# Fitting a minibinder to ribonuclease P protein component 2

The starting design is a helical minibinder of 94 residues that rests mainly by its second and fifth helices on ribonuclease P protein component 2 from Archaeoglobales.

Target sequence: MKRLPPSLRHRKRYIAFRIIGLRTSDRTSDQSENIKKVAHKLMENLISLFGEVGLTNSSVWIEYMENEYGIIRCSNESLDKVMIAFSLISEIDGVKVLPITLGVSGTIKRCKMKYLKGGVESANATDGL

Starting design: DDELEELLEELLEEFGDKNPEIGRLLKDLLAAVKTLKKFAPPKIRKKYKPKKLSKKQKKKVKKLISKFDAETSDEEVEEIIDAGFEIKEILLSQ

Folding the sequences together gives this model.
């Protein structure tokens, strides 16, 4: 019995995103509610486009959201399908929104650092080292 | 059918680096068209397959994209959202 390489078995991808026009507040409960709403729309689109098997194979989840920004987790094999399902979201709670992706990475940490940071604070950790 | 991909590539080349958000929108739309061609069943491809775009529709898309170059007030966020939504409707025939 051959063991599959890691790149074929357990690889996850993380999609940084922004949903322009998403209604937000500073309350933590609103962040959890928006996670549920975005996940629901994403899963609906995955089912509509690719069936329930497409949803199951995607291993899709929303790992993080803050205001209009967030991170989707999915399987490597489903990356293209998840990105299109996300891009087709047109409204949340009857309010028009404009979803865009910001980038893709292999870890949540890199995803936050590369695509969700608003500043240059990574230089503080190791100036040129 | 390749006409839509060519239009999206042309728009991305012309406008993609003028505003980061339009660049991401255009890249995402181009990827969506390619993904639907590759993975979608025929009935789904028909639902999202654009009809042949008229010259009027192409001009309208370019005009809507120019609204993303407005960098001014918070009121323009709603116009940007509406423009992006209308671009998606024109290009994806939903």
């Amino acid at each position: 019995m051959k063991r599959l390489p890691p790149s074929l078995r357990h690889r996850k991808r993380y999609i940084a995103f922004r949903i322009i026009g998403l209604r937000t507040s500073d309350r933590t409960s609103d962040q959890s509610e928006n996670i549920k709403k975005v996940a629901h729309k994403l899963m609906e689109n995955l089912i509509s486009l690719f069936g329930e098997v497409g949803l199951t194979n995607s291993s899709v989840w929303i790992e993080y959201m803050e205001n209009e920004y967030g991170i989707i987790r999915c399987s490597n094999e489903s990356l293209d399908k998840v990105m299109i399902a996300f891009s087709l979201i047109s409204e949340i709670d009857g309010v028009k929104v404009l979803p865009i992706t910001l980038g893709v990475s292999g870890t949540i940490k890199r995803c936050k650092m590369k695509y969700l940071k608003g500043g240059v604070e990574s230089a503080n950790a190791t100036d040129g080292l | 059918d390749d006409e839509l991909e060519e239009l999206l590539e042309e728009l991305l080349e012309e406008f993609g680096d003028k505003n980061p958000e339009i660049g991401r929108l255009l890249k995402d739309l181009l990827a969506a068209v390619k993904t639907l061609k590759k993975f979608a069943p025929p009935k789904i491809r028909k639902k999202y397959k654009p009809k042949k775009l008229s010259k009027k529709q192409k001009k309208k898309v370019k005009k809507l994209i120019s609204k993303f170059d407005a960098e001014t007030s918070d009121e323009e966020v709603e116009e940007i959202i509406d423009a992006g939504f209308e671009i998606k409707e024109i290009l994806l025939s939903q």

Binder helix 2 runs from the target's strand residues R18, I100 and T101 to its helical residues D80 and I84. Helix 5 covers strands and loops around target I20, K96 and V97. All structures and binding effects here are computed, not measured, and may be mistaken.

## The flanks of the interface and helix 2

Each round alters the current lead, initially the starting design. Binder P41, in a loop, only grazes target L49. Is P41I a gain-of-affinity change? No, predicted affinity is about the same, and proline stays. The isoleucine finds no lasting contact, so its hydrophobic surface probably goes unused.

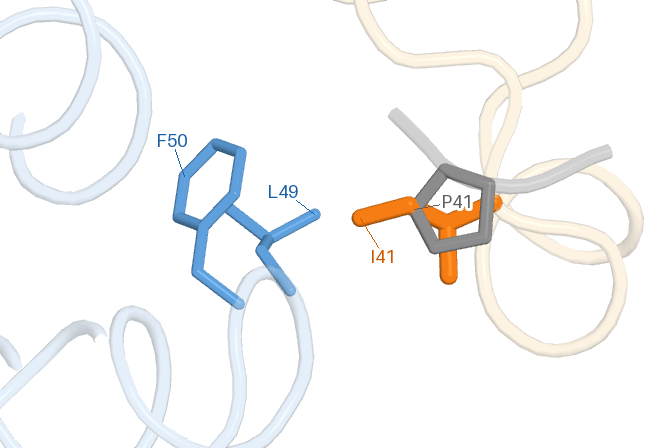
P41I beside target L49 and F50, with the old side chain gray, the new one orange and target residues blue. Only one of the repeated predictions is pictured each time, with dashes for its possible hydrogen bonds; the text follows the consensus of the predictions, so the two can differ.

Binder L92, in helix 5, brushes target L88. Does L92Y leave binding unchanged? No, predicted binding goes down. The binder cannot be placed reliably, so no contacts are available to explain the loss.

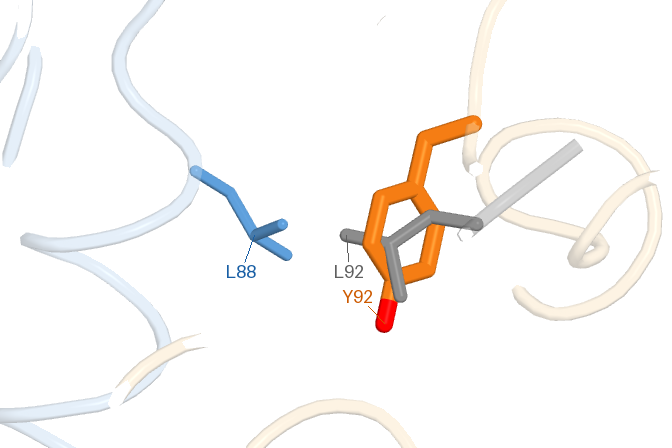
L92Y beside target L88.

In helix 2, R24 lies against target I100 and hydrogen-bonds to T101, including its backbone. If the binder carried R24W, would binding get stronger? No, it is predicted to weaken greatly, and no dependable arrangement emerges. A rigid indole probably cannot reproduce arginine's hydrogen bonds.

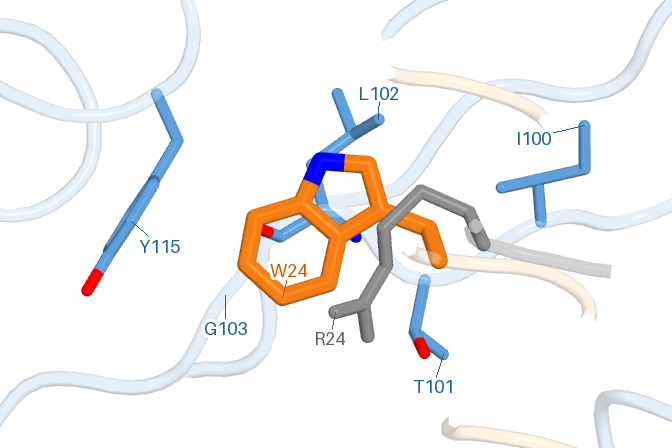
R24W with target I100, T101 and L102.

Assume P41T were introduced, replacing the loop proline that skims target L49. Is binding predicted to drop? No, it is predicted to rise, and this design becomes the current lead. T41 makes no steady contact with the target, so direct contacts do not explain the gain. Since isoleucine did not help, a small polar residue may simply suit this loop.

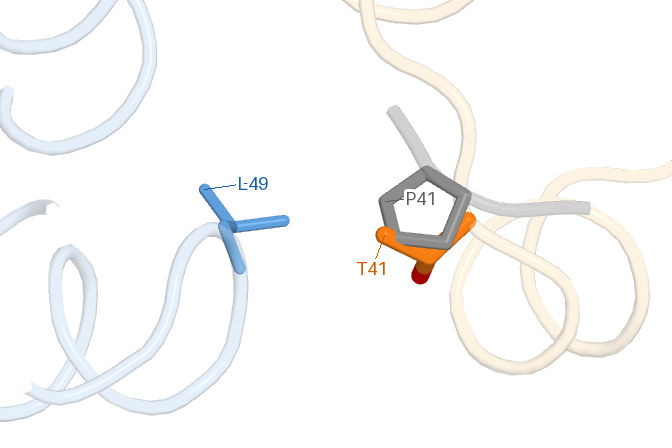
P41T beside target L49.

## Helix 5 against the strands and loops

Binder I81 nestles among target I20, G21, K96 and V97. Does I81M weaken or strengthen binding? It weakens predicted binding sharply. Methionine touches the same residues and binder F85 gains contact with target V97, but binder K88 loses its hydrogen bond to the target's I89 backbone. The longer, unbranched side chain may seat the helix less well.

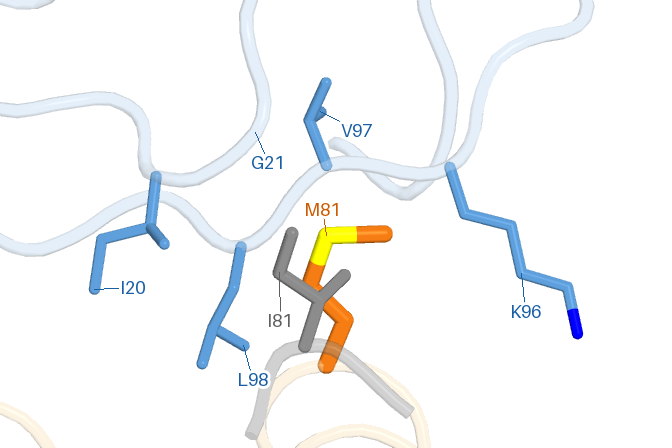
I81M among target I20, G21, K96, V97 and L98.

One turn along, binder G84 hardly reaches target L98. Does G84Y gain affinity? No, computed affinity falls steeply. Tyrosine rests on L98 and binder K88 meets target L88, but the binder shifts: R24 loses a hydrogen bond to target T101, and I81 leaves target I20. The ring seems to need more room than this spot offers.

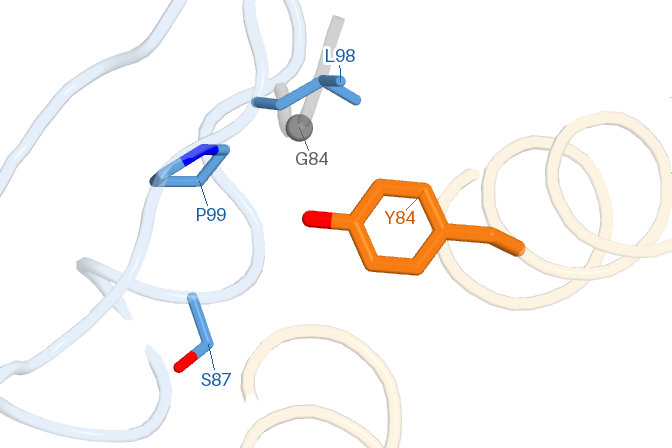
G84Y near target S87, L98 and P99, with the old binder laid onto the new pose.

Consider again binder I81, lodged between target I20 and V97. Does I81N leave binding as it is? No, modelled binding goes far down, and the binder's placement becomes uncertain. Asparagine is close to isoleucine in size, but its amide is probably costly to bury against these nonpolar groups.

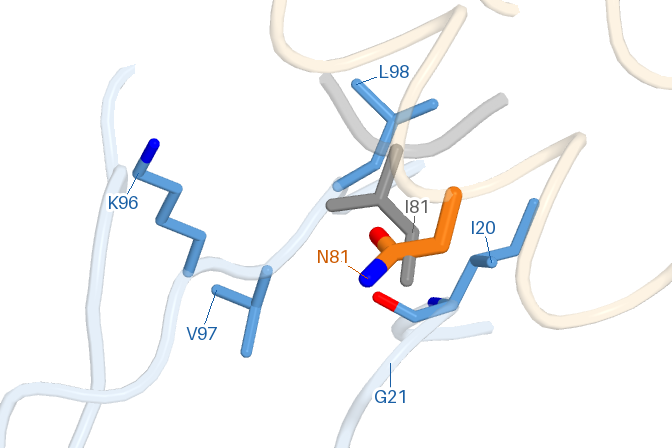
I81N among target I20, G21, K96, V97 and L98.

If the binder carried G84W, putting an indole where glycine just brushes target L98, would binding get stronger? No, it is expected to weaken instead. Binder W84, I81 and L25 all settle against L98, and L25 also meets target I100. Yet binder E21 loses I100, and R24 loses its hydrogen bonds to target T101. Both rings tried at position 84 disturb R24, suggesting that the added packing does not repay the disruption.

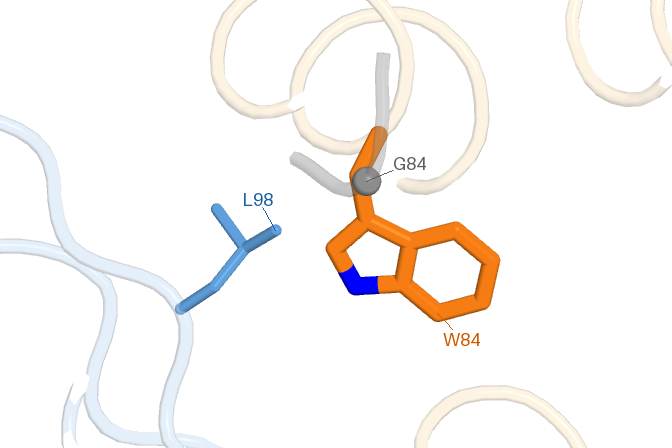
G84W beside target L98.

## Helix 2 from T101 to D80

Binder D28 sits against target T101 and hydrogen-bonds to both its side chain and its backbone. Assume D28E were introduced. Is binding predicted to drop? Yes, and by a lot, with no trustworthy model of the complex. The charge is preserved, so the extra methylene may carry the carboxylate past its partners.

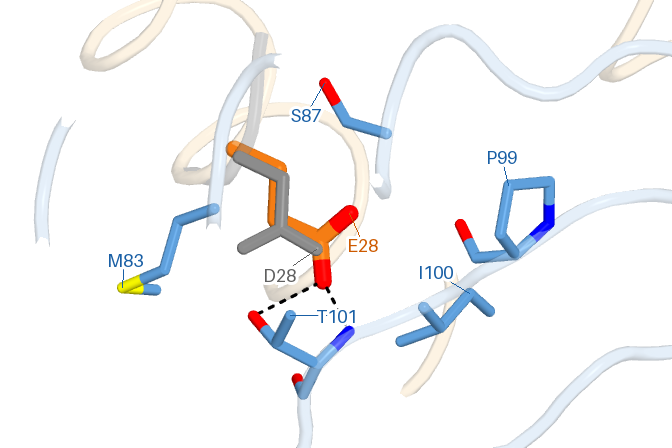
D28E with target M83, S87, I100 and T101.

Does D28L, which replaces that same partner of target T101 with a hydrocarbon, weaken or strengthen binding? It greatly weakens predicted binding and leaves the docking unresolved. Leucine branches much as aspartate does, but its side chain cannot form hydrogen bonds, a likely reason for the loss.

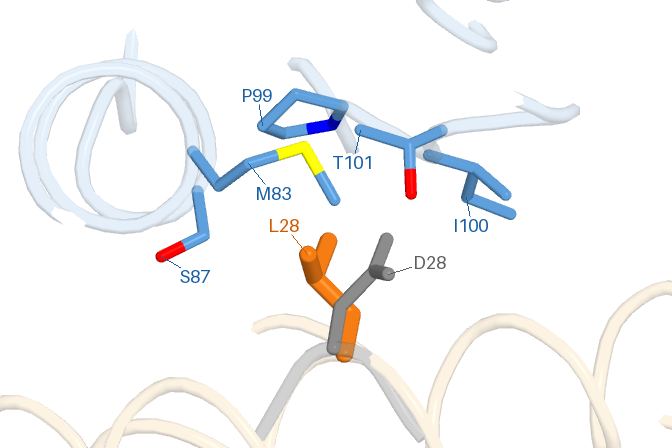
D28L with target M83, S87, I100 and T101.

D28N keeps the size of the aspartate facing target T101 and removes its charge. Is it a gain-of-affinity change? No, computed affinity is much reduced, and again no clear binding mode appears. Swapping an accepting oxygen for a donating nitrogen may spoil the hydrogen bonds, or the charge itself may matter.

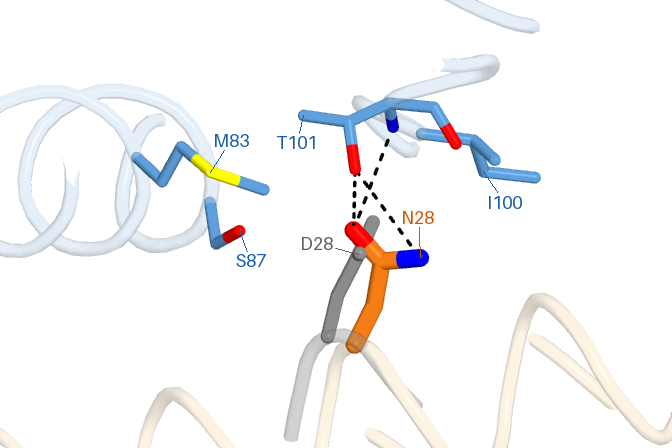
D28N with target M83, S87, I100 and T101.

In the current lead, R24 lies along target I100 and L102 while bonding to T101. Does R24I leave binding unchanged? No, predicted binding goes down markedly. Isoleucine keeps only the contact with I100, which suggests that arginine's reach and polar tip matter beyond its greasy stem.

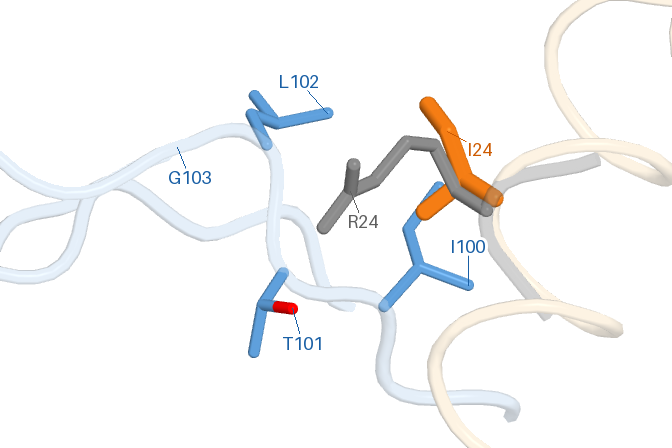
R24I with target I100, T101 and L102.

Next door, binder L25 lightly touches target L98 and I100. With L25R, would binding get stronger? No, it is expected to be far weaker, and the complex cannot be modelled with confidence. A charged group is probably unwelcome between these hydrophobic side chains.

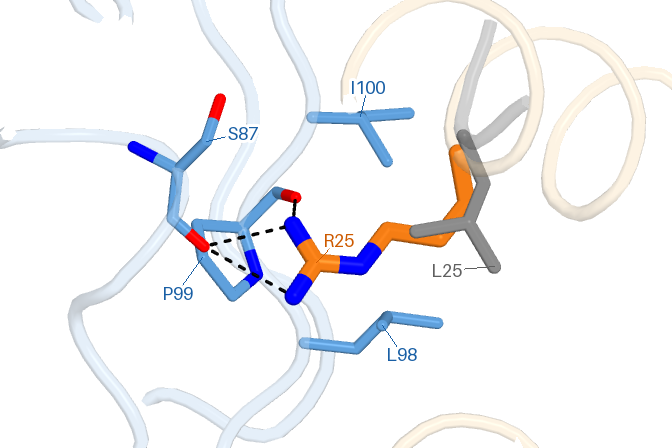
L25R near target S87, L98, P99 and I100.

Farther along helix 2, T35 leans on target D80 and I84. Suppose T35E were introduced. Is binding predicted to drop? Yes, severely, and the binder's position is left in doubt. Repulsion between the new carboxylate and target D80 is a plausible cause.

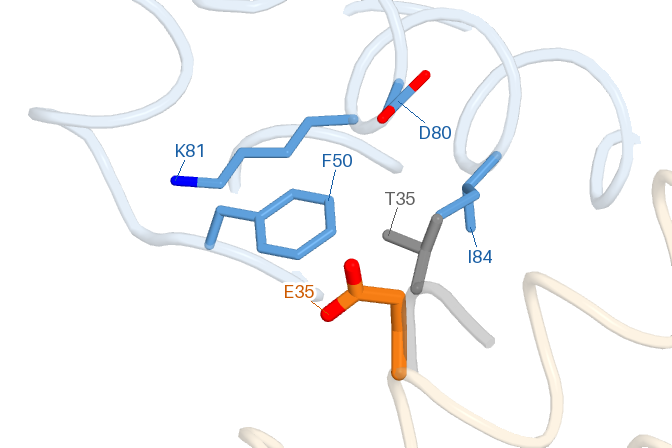
T35E near target F50, D80, K81 and I84.

## The patches around V97 and T101

Does I81Y, at the binder isoleucine that meets target I20, G21, K96 and V97, weaken or strengthen binding? It weakens modelled binding greatly, with no convincing fit. The broad ring is likely too bulky for this patch.

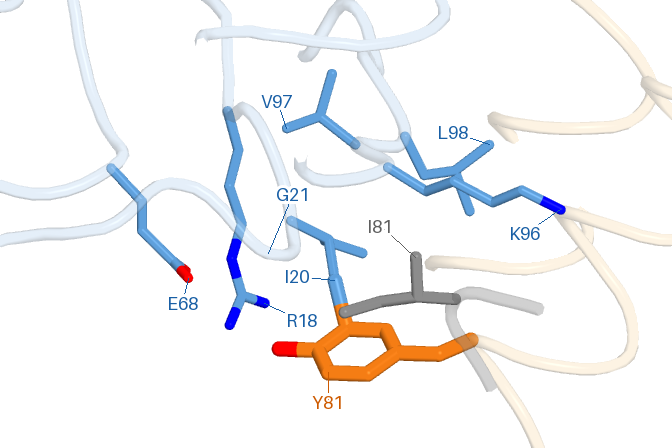
I81Y among target I20, G21, K96, V97 and L98.

D28Y puts a phenol in place of the binder carboxylate bonded to target T101. Does it gain affinity? No, predicted affinity falls a long way, and no reliable structure results. Tyrosine can hydrogen-bond, but its hydroxyl probably lies too far out to stand in for aspartate.

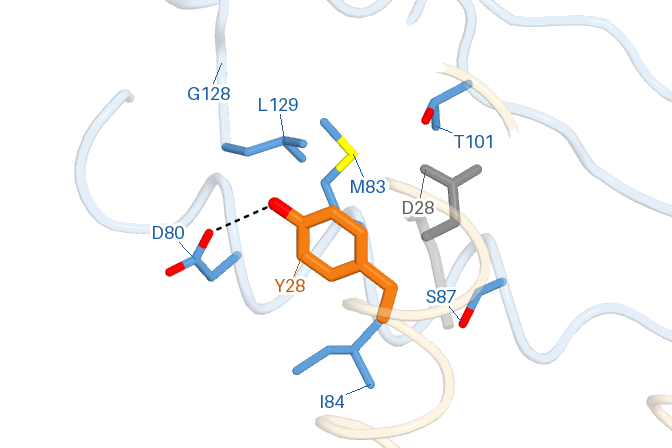
D28Y with target M83, I84, S87 and T101.

I81V trims one carbon from the binder side chain resting on target I20, G21, K96 and V97. Does it leave binding unchanged? No, predicted binding goes up greatly, and I81V joins P41T in the current lead. Valine keeps target I20, K96 and V97 and trades G21 for L98, against which binder L25 now also rests. A shorter side chain that is still branched and nonpolar may let both helices sit more snugly.

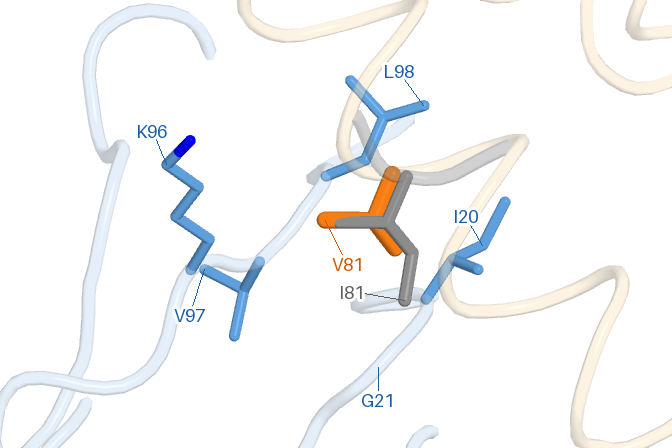
I81V among target I20, G21, K96, V97 and L98.

## The interface as a whole

The best design is P41T/I81V, predicted to bind far better than the start, with a confidently modelled interface.

Its sequence: DDELEELLEELLEEFGDKNPEIGRLLKDLLAAVKTLKKFATPKIRKKYKPKKLSKKQKKKVKKLISKFDAETSDEEVEEIVDAGFEIKEILLSQ

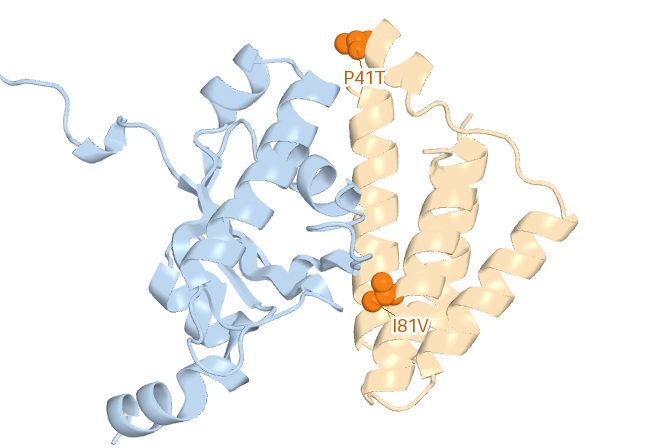
The whole complex, with the target pale blue, the binder pale orange and the side chains changed by P41T/I81V as orange spheres.

So what does this target want from a binder? On helix 2, the predictions favor R24 and D28 as hydrogen-bonding partners for target T101, with a nonpolar L25 against target L98. Binder E21 and K38 flank them with salt bridges to target R18 and D80, while A32 and L36 cover target I84, though no round tests these residues.

On helix 5, the predictions favor a compact, branched, hydrophobic valine at 81 and glycine over large rings at 84. Binder D82 and F85 at target K96, and K88 on the backbone of target S87 and I89, add contacts that are likewise untested. In the binder's loop, threonine is preferred at 41 despite having no steady partner.

The predictions argue against replacing binder R24 or D28, even with close relatives of aspartate, and against arginine at 25, glutamate at 35, aromatic rings at 84 or 92, and long, bulky or polar side chains at 81. Overall, they favor a close nonpolar fit around target L98 that leaves the hydrogen bonds to T101 intact.